Biochemist: The target is the anti-sigma factor antagonist from Fictibacillus: MNLQINHHTIEQTHSLKLAGEVDAYTAPKLKEVLVPLTEKEGQEIIIDLSGIEYMDSTGLGIFVGALKSTKANNSSMKLRGMTERVRRIFEITGLTEVMDIENEVKGEAK

The starting minibinder is: NVDFENMTEADFDALAQYFLDVIFPGGFDLDDMAMKIMAYFLDFYLLKFDPEFLDEELASEQLEKFLKLLEEYKNQ

Backbone model:
Amino acid sequence: MNLQINHHTIEQTHSLKLAGEVDAYTAPKLKEVLVPLTEKEGQEIIIDLSGIEYMDSTGLGIFVGALKSTKANNSSMKLRGMTERVRRIFEITGLTEVMDIENEVKGEAK
Amino acid sequence: NVDFENMTEADFDALAQYFLDVIFPGGFDLDDMAMKIMAYFLDFYLLKFDPEFLDEELASEQLEKFLKLLEEYKNQ
Repeated sequence: MNLQINHHTIEQTHSLKLAGEVDAYTAPKLKEVLVPLTEKEGQEIIIDLSGIEYMDSTGLGIFVGALKSTKANNSSMKLRGMTERVRRIFEITGLTEVMDIENEVKGEAK
Repeated sequence: NVDFENMTEADFDALAQYFLDVIFPGGFDLDDMAMKIMAYFLDFYLLKFDPEFLDEELASEQLEKFLKLLEEYKNQ
């Protein structure tokens, strides 16, 4: 199992580009990067999932926990680039209704 | 109700909608029990329908845990 994380910060905006798989074996690596960002006040976190081929319940729990943490700290989290396989997981668990999911590439709509 | 051995993805979609109606009636506020129920549901889906993780016996076990906990959650 493999997960690569590209983390980029400009001011209060944190961009994470993920590639690989999010499961019980890779979850600790994702948590180590993501959770501290969600615990900061007034942050914007943008997560690009276009490189994620697979996600299980352990991975999904990380994103739910991150969402809760951002709401508790007046921050925001936005997801983009889901594959059909990953999007299906969010749909069956209802998370497409509660997550901020972007269907457009930022800047192209303008 | 839909029998485990004869469940299709369309039958799964109906079960997913029932899960959502119980857990998210008024919005997002997932407590620890709701998260556990969701994890069993996702695990069942993967073990039943995802070719990489197929395991009918374990899928049946996750579905039973999901249904039991979901009914308890609904009645709280």

Structural biologist: Every structure here, and every gain, loss or neutral effect, is a computational estimate rather than a measurement.

Biochemist: What do the binder edits p.Phe12Asn, in helix 1, and p.Phe53Met, in a loop, do together?

Structural biologist: The predicted effect is negative, so the starting sequence remains the working design. Phe12 rests against target Ile92, and Phe53 against target Tyr54. The mutant cannot be placed reliably on the target, and losing either aromatic ring could be responsible.

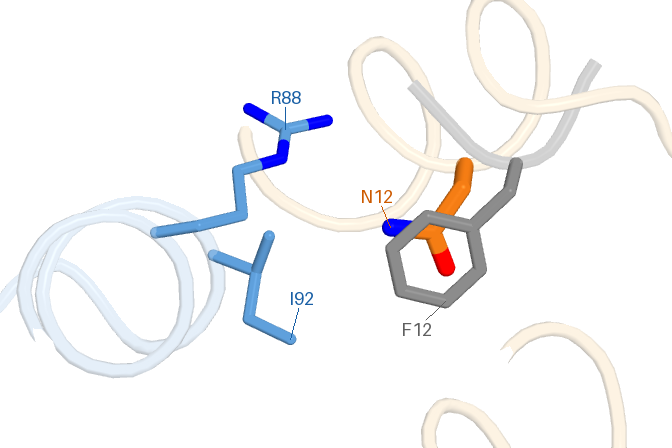
The p.Phe12Asn site beside target Arg88 and Ile92, with the old side chain gray, the new one orange and target residues blue. Throughout, dashed lines are the polar contacts of just the one model drawn; the discussion ignores those that don't recur across predictions.

Biochemist: How about p.Leu20Arg, in helix 1?

Structural biologist: The modelled interface improves, and this mutant becomes the working design. Leucine only lies against target Gly94. Arginine keeps that contact, adds target Thr93, and hydrogen-bonds to the target backbone at Glu91 and Ile92. Its long, hydrogen-donating side chain probably suits the carbonyls exposed where that target helix ends.

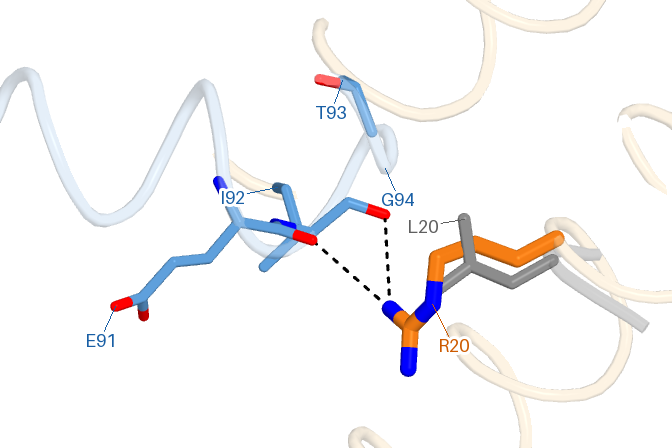
The p.Leu20Arg site with target Glu91, Ile92, Thr93 and Gly94.

Biochemist: What comes of p.Leu30Arg in a loop with p.Leu42Tyr in helix 2?

Structural biologist: The pair is strongly disfavored by the calculation. Leu30 makes a backbone hydrogen bond to target Lys68, while Leu42 nestles among target Asp56, Ser57, Leu60 and Ile89. No trustworthy arrangement emerges for the mutant. Tyrosine may be too bulky there, but its effect cannot be separated from the arginine's.

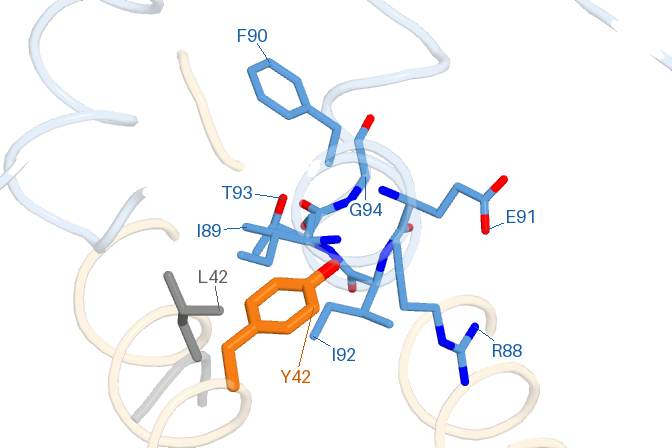
The p.Leu42Tyr edit overlaid on the earlier design's pose, with target residues Arg88 through Gly94.

Biochemist: And p.Phe12His on its own?

Structural biologist: That is expected to be a much weaker binder. Phe12 covers target Ile92, and with histidine the binding geometry becomes uncertain. This edit stands alone, so it points directly to position 12: a smaller, more polar ring seems a poor partner for that hydrophobic side chain.

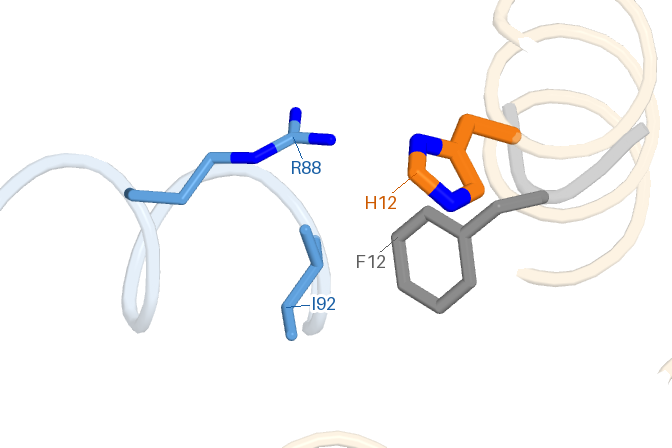
The p.Phe12His edit superimposed on the earlier design's pose, near target Arg88 and Ile92.

Biochemist: What about two loop edits, p.Phe28Glu and p.Phe53Tyr?

Structural biologist: The predicted effect is about neutral, and neither is kept. Phe28 lies against target Leu67, Lys68 and Val98; glutamate retains the Val98 contact and forms a salt bridge with target Lys71. Tyr53 meets target Tyr54, as phenylalanine does. The new charge pair may compensate for the lost packing.

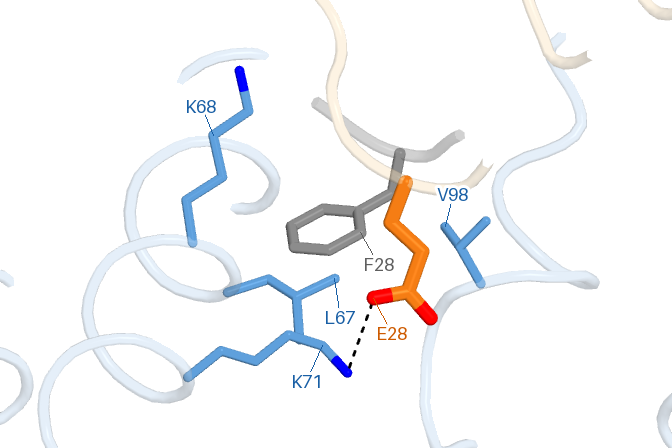
The p.Phe28Glu site with target Leu67, Lys68, Lys71 and Val98.

Biochemist: How do p.Met35Ser and p.Ala39Asn, both in helix 2, fare?

Structural biologist: The modelled interface deteriorates. Ala39 only grazes target Ser57, whereas asparagine hydrogen-bonds to its side chain and backbone. But Ser35 gives up methionine's contact with target Val64 and merely brushes Ser57. Elsewhere, Arg20 loses target Gly94, Phe53 loses target Tyr54, and Leu30 loses its bond to target Lys68. The added hydrogen bonds apparently fail to repay those losses.

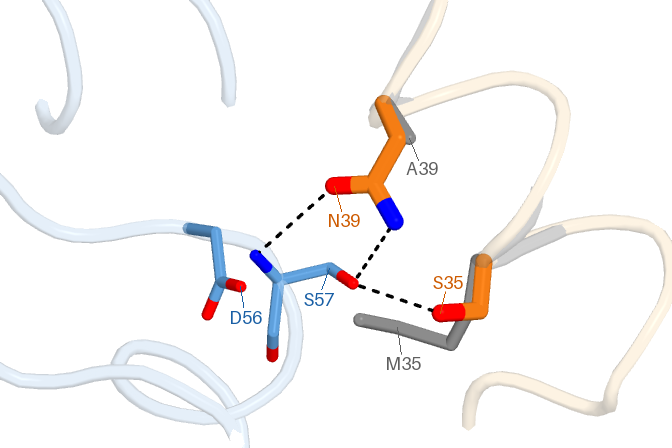
The p.Met35Ser and p.Ala39Asn sites near target Asp56 and Ser57, with the old binder overlaid on the new pose.

Biochemist: What happens with p.Phe24Met in a loop and p.Met38Tyr in helix 2?

Structural biologist: Together they are predicted to destabilize the complex greatly. In the working design, Phe24 contacts target Gly94 and Met38 contacts target Thr93. The mutant's contacts are too uncertain to describe. A rigid ring might not fit where flexible methionine does, and removing the ring at 24 could also hurt.

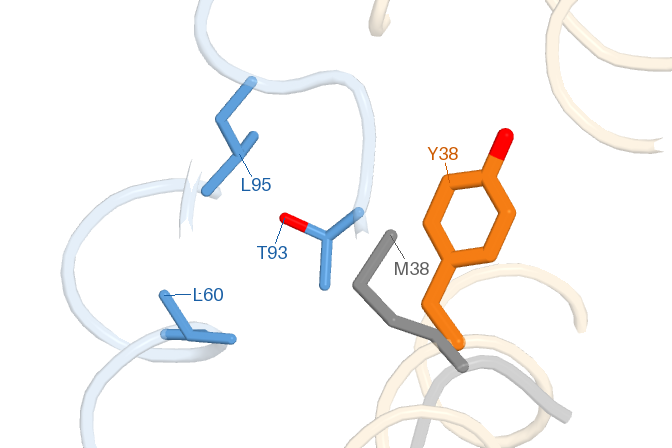
The p.Met38Tyr site with target Leu60, Thr93 and Leu95.

Biochemist: And p.Met38Thr with p.Tyr45Met, also in helix 2?

Structural biologist: Here the predicted effect is strongly negative. The edits replace Met38's side chain at target Thr93 and the Tyr45 ring lying against target Arg88 and Ile92, leaving no dependable model of the complex. Threonine may lack the reach, or methionine at 45 the broad face, that this surface needs.

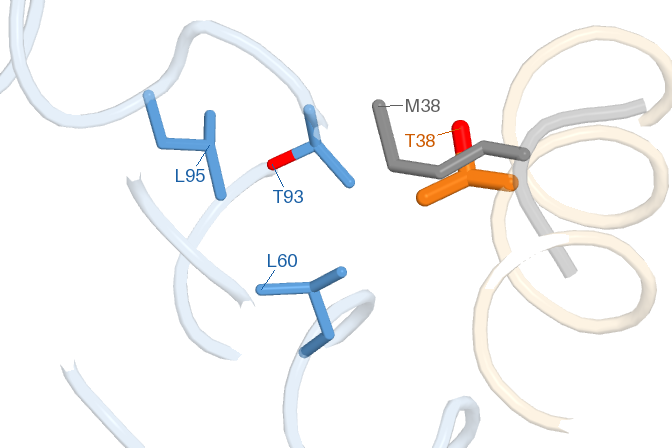
The p.Met38Thr site with target Leu60, Thr93 and Leu95.

Biochemist: What of p.Asp13Thr in helix 1 with p.Glu52Asp in a loop?

Structural biologist: This mutant is heavily disfavored by the calculation. Asp13 forms a salt bridge with target Arg88, and Glu52 with target Arg85. Threonine removes a charge and aspartate shortens the other's reach, so both bridges could suffer. That remains a guess, since the mutant's placement is unresolved.

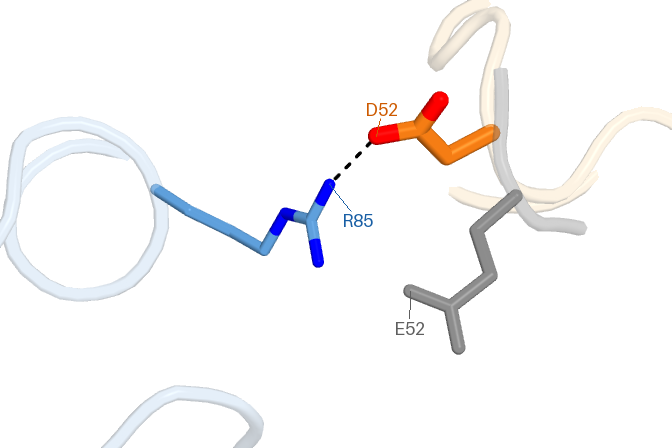
The p.Glu52Asp site with target Arg85.

Biochemist: Suppose the edits are p.Asp13Phe and p.Phe24Tyr?

Structural biologist: The modelled interface fares about the same, so the working design stays. Phe13 gives up the bridge to target Arg88 and finds no lasting partner. Tyr24 keeps the ring's contact with target Gly94 and adds a hydrogen bond to the backbone of target Thr93. A loss and a gain may be cancelling.

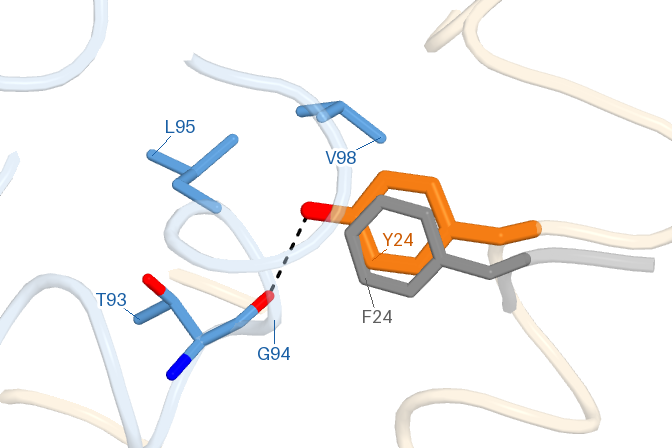
The p.Phe24Tyr site with target Thr93, Gly94, Leu95 and Val98.

Biochemist: How does p.Arg20His with p.Met38Ser compare?

Structural biologist: It is expected to be a weaker binder. Histidine still lies against target Thr93 and Gly94, but bonds to the target backbone at Ile92 and Gly94 instead of Glu91 and Ile92. Ser38 scarcely reaches Thr93, which methionine packs against, and binder Leu42 loses target Leu60. Thinner packing is a plausible cause, though histidine may contribute.

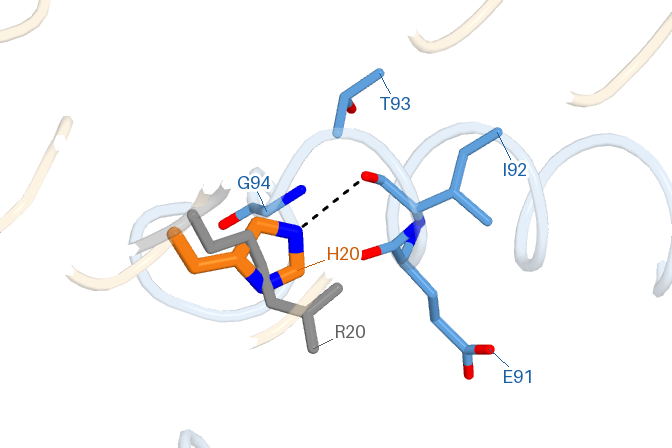
The p.Arg20His site with target Glu91, Ile92, Thr93 and Gly94.

Biochemist: What do p.Asp13Glu and p.Tyr45Glu give?

Structural biologist: The modelled interface deteriorates sharply. Asp13 pairs with target Arg88, and Tyr45 covers both that arginine and target Ile92; the mutant finds no convincing position. Although glutamate could attract arginine, at 45 it would put a charge beside hydrophobic Ile92, which is probably costly. The longer acid at 13 may matter too.

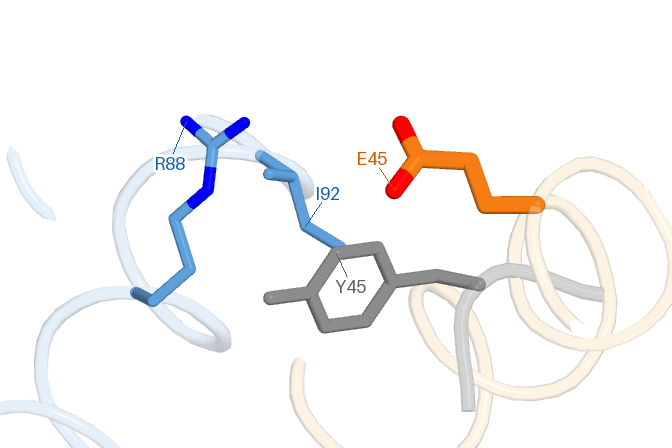
The p.Tyr45Glu edit overlaid on the earlier design's pose, with target Arg88 and Ile92.

Biochemist: And p.Arg20Ser alone?

Structural biologist: It is predicted to destabilize the complex, so Arg20 stays. Serine makes no consistent contact, forfeiting the backbone bonds to target Glu91 and Ile92 and the packing against target Thr93 and Gly94. It can donate a hydrogen bond, but is presumably too short to do so here.

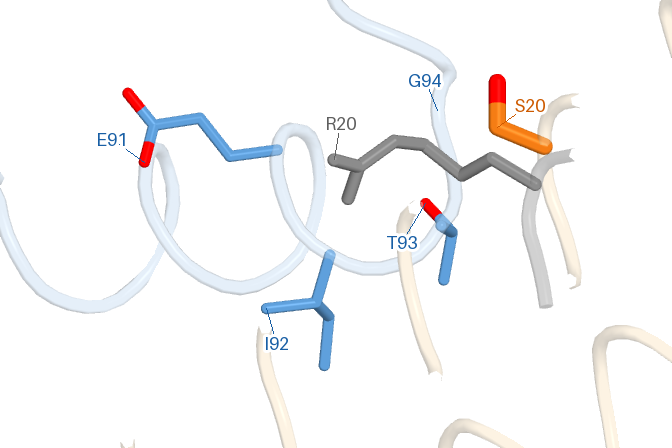
The p.Arg20Ser site with target Glu91, Ile92, Thr93 and Gly94.

Biochemist: What if p.Phe24Tyr comes with p.Phe53Arg?

Structural biologist: The predicted effect is strongly positive, and both edits join Arg20 in the working design. Tyr24 keeps target Gly94 while adding packing and a backbone hydrogen bond at target Thr93. Arg53 lies against target Tyr54, as phenylalanine does, but brings its charge close to target Arg85, which should repel it. The contacts therefore don't fully explain so large a gain. Since tyrosine is also present in a neutral pair, neither edit can take sole credit.

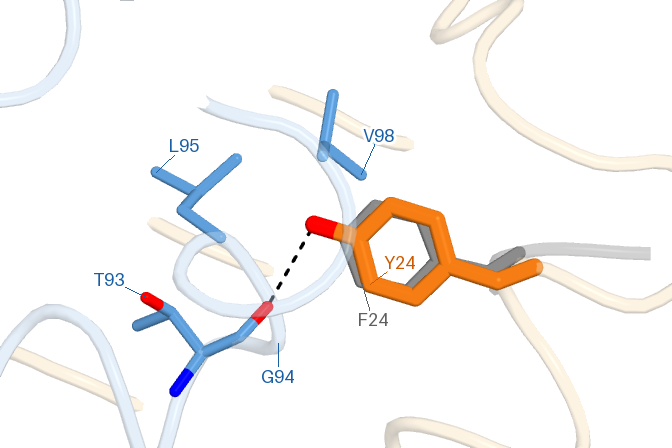
The p.Phe24Tyr site with target Thr93, Gly94, Leu95 and Val98.

Biochemist: How about p.Phe41Leu and p.Leu42Val, neighbors in helix 2?

Structural biologist: They are favored by the calculation, and both enter the working design. Leu41 preserves phenylalanine's contact with target Ile92. Val42 keeps target Ser57 and Ile89 but lets go of Asp56 and Leu60. Meanwhile, binder Tyr45 gains a hydrogen bond to target Arg88, and Tyr24 loses target Gly94. Smaller hydrophobic side chains may let the helix settle more comfortably.

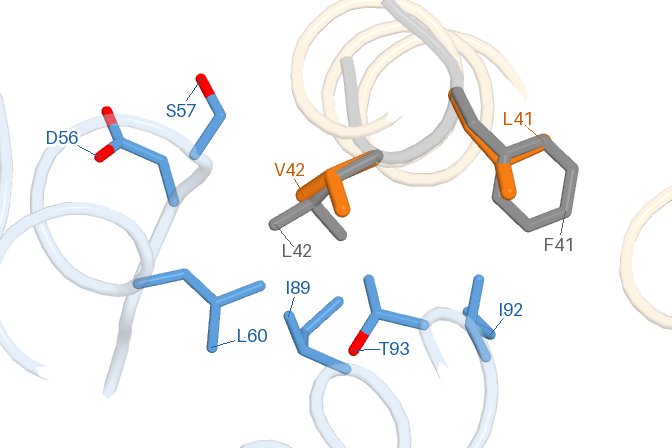
The p.Leu42Val and p.Phe41Leu sites with target Asp56, Ser57, Leu60, Ile89, Ile92 and Thr93.

Biochemist: What is the effect of p.Ala39Asn with p.Val42Arg?

Structural biologist: The mutant is expected to be a far weaker binder, and is set aside. Asn39 meets target Ser57 more fully than alanine does, while Arg42 keeps target Ile89 and trades Ser57 for Asp56. Packing is lost between Tyr24 and target Thr93, Met38 and target Leu60, and Leu41 and target Ile92. A long, charged residue at 42 may wedge the surfaces apart, though Asn39, present in another disfavored pair, could share the blame.

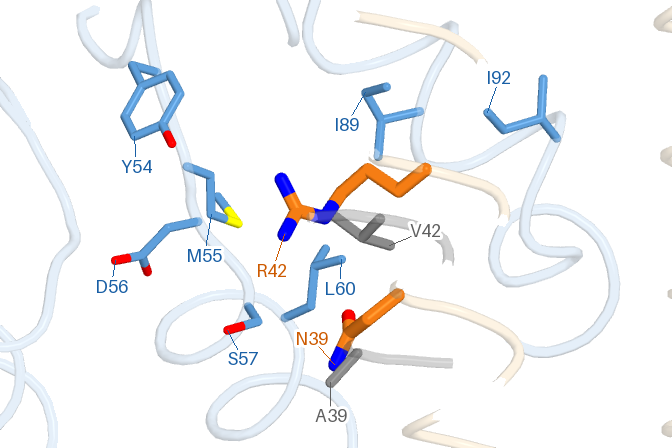
The p.Val42Arg and p.Ala39Asn sites with target residues including Asp56, Ser57, Leu60, Ile89 and Ile92.

Biochemist: Which design ranks highest overall?

Structural biologist: The one carrying p.Leu20Arg, p.Phe24Tyr, p.Phe41Leu, p.Leu42Val and p.Phe53Arg. It is strongly favored over the start, and its interface is predicted with confidence. Its sequence is: NVDFENMTEADFDALAQYFRDVIYPGGFDLDDMAMKIMAYLVDFYLLKFDPERLDEELASEQLEKFLKLLEEYKNQ

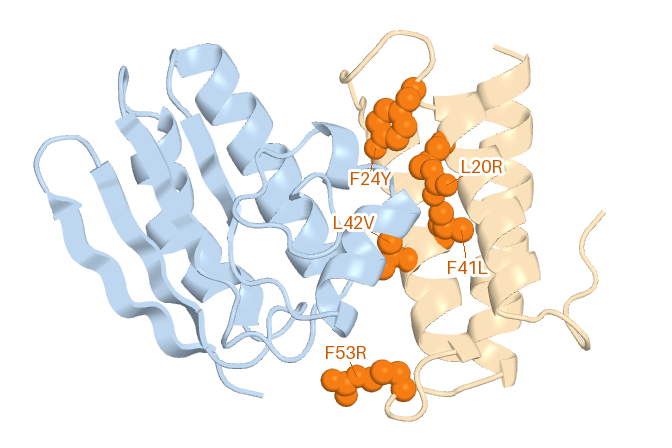
The whole final complex, with the target pale blue, the binder pale orange and side chains that differ from the start as orange spheres.

Biochemist: So what does this target want from a binder?

Structural biologist: The predictions favor hydrophobic cover for target Ile92, supplied by binder Phe12, Ala16, Leu41 and Tyr45, with the clearest evidence for Phe12. They also favor hydrogen-bond donors that reach the target backbone from Glu91 to Thr93: Arg20 and, less certainly, Tyr24. Compact Val42 fits against target Ser57 and Ile89, and flexible Met38 against target Leu60 and Thr93. Binder Phe28, Leu30 and Met35 cover target Val64, although position 28 appears to tolerate glutamate.

Around that core, the favored design matches charges. Binder Glu9 and Asp13 pair with target Arg88, and Asp50 and Glu52 with target Arg85. In the final model, binder Arg53 also bridges to target Glu21, which may offset its closeness to Arg85.

The calculations argue against polar replacements at 12 and a short side chain at 20. On the evidence of paired edits only, they also discourage bulky or charged residues at 42, replacing Met38 or Tyr45, and buying hydrogen bonds to target Ser57 at the expense of packing.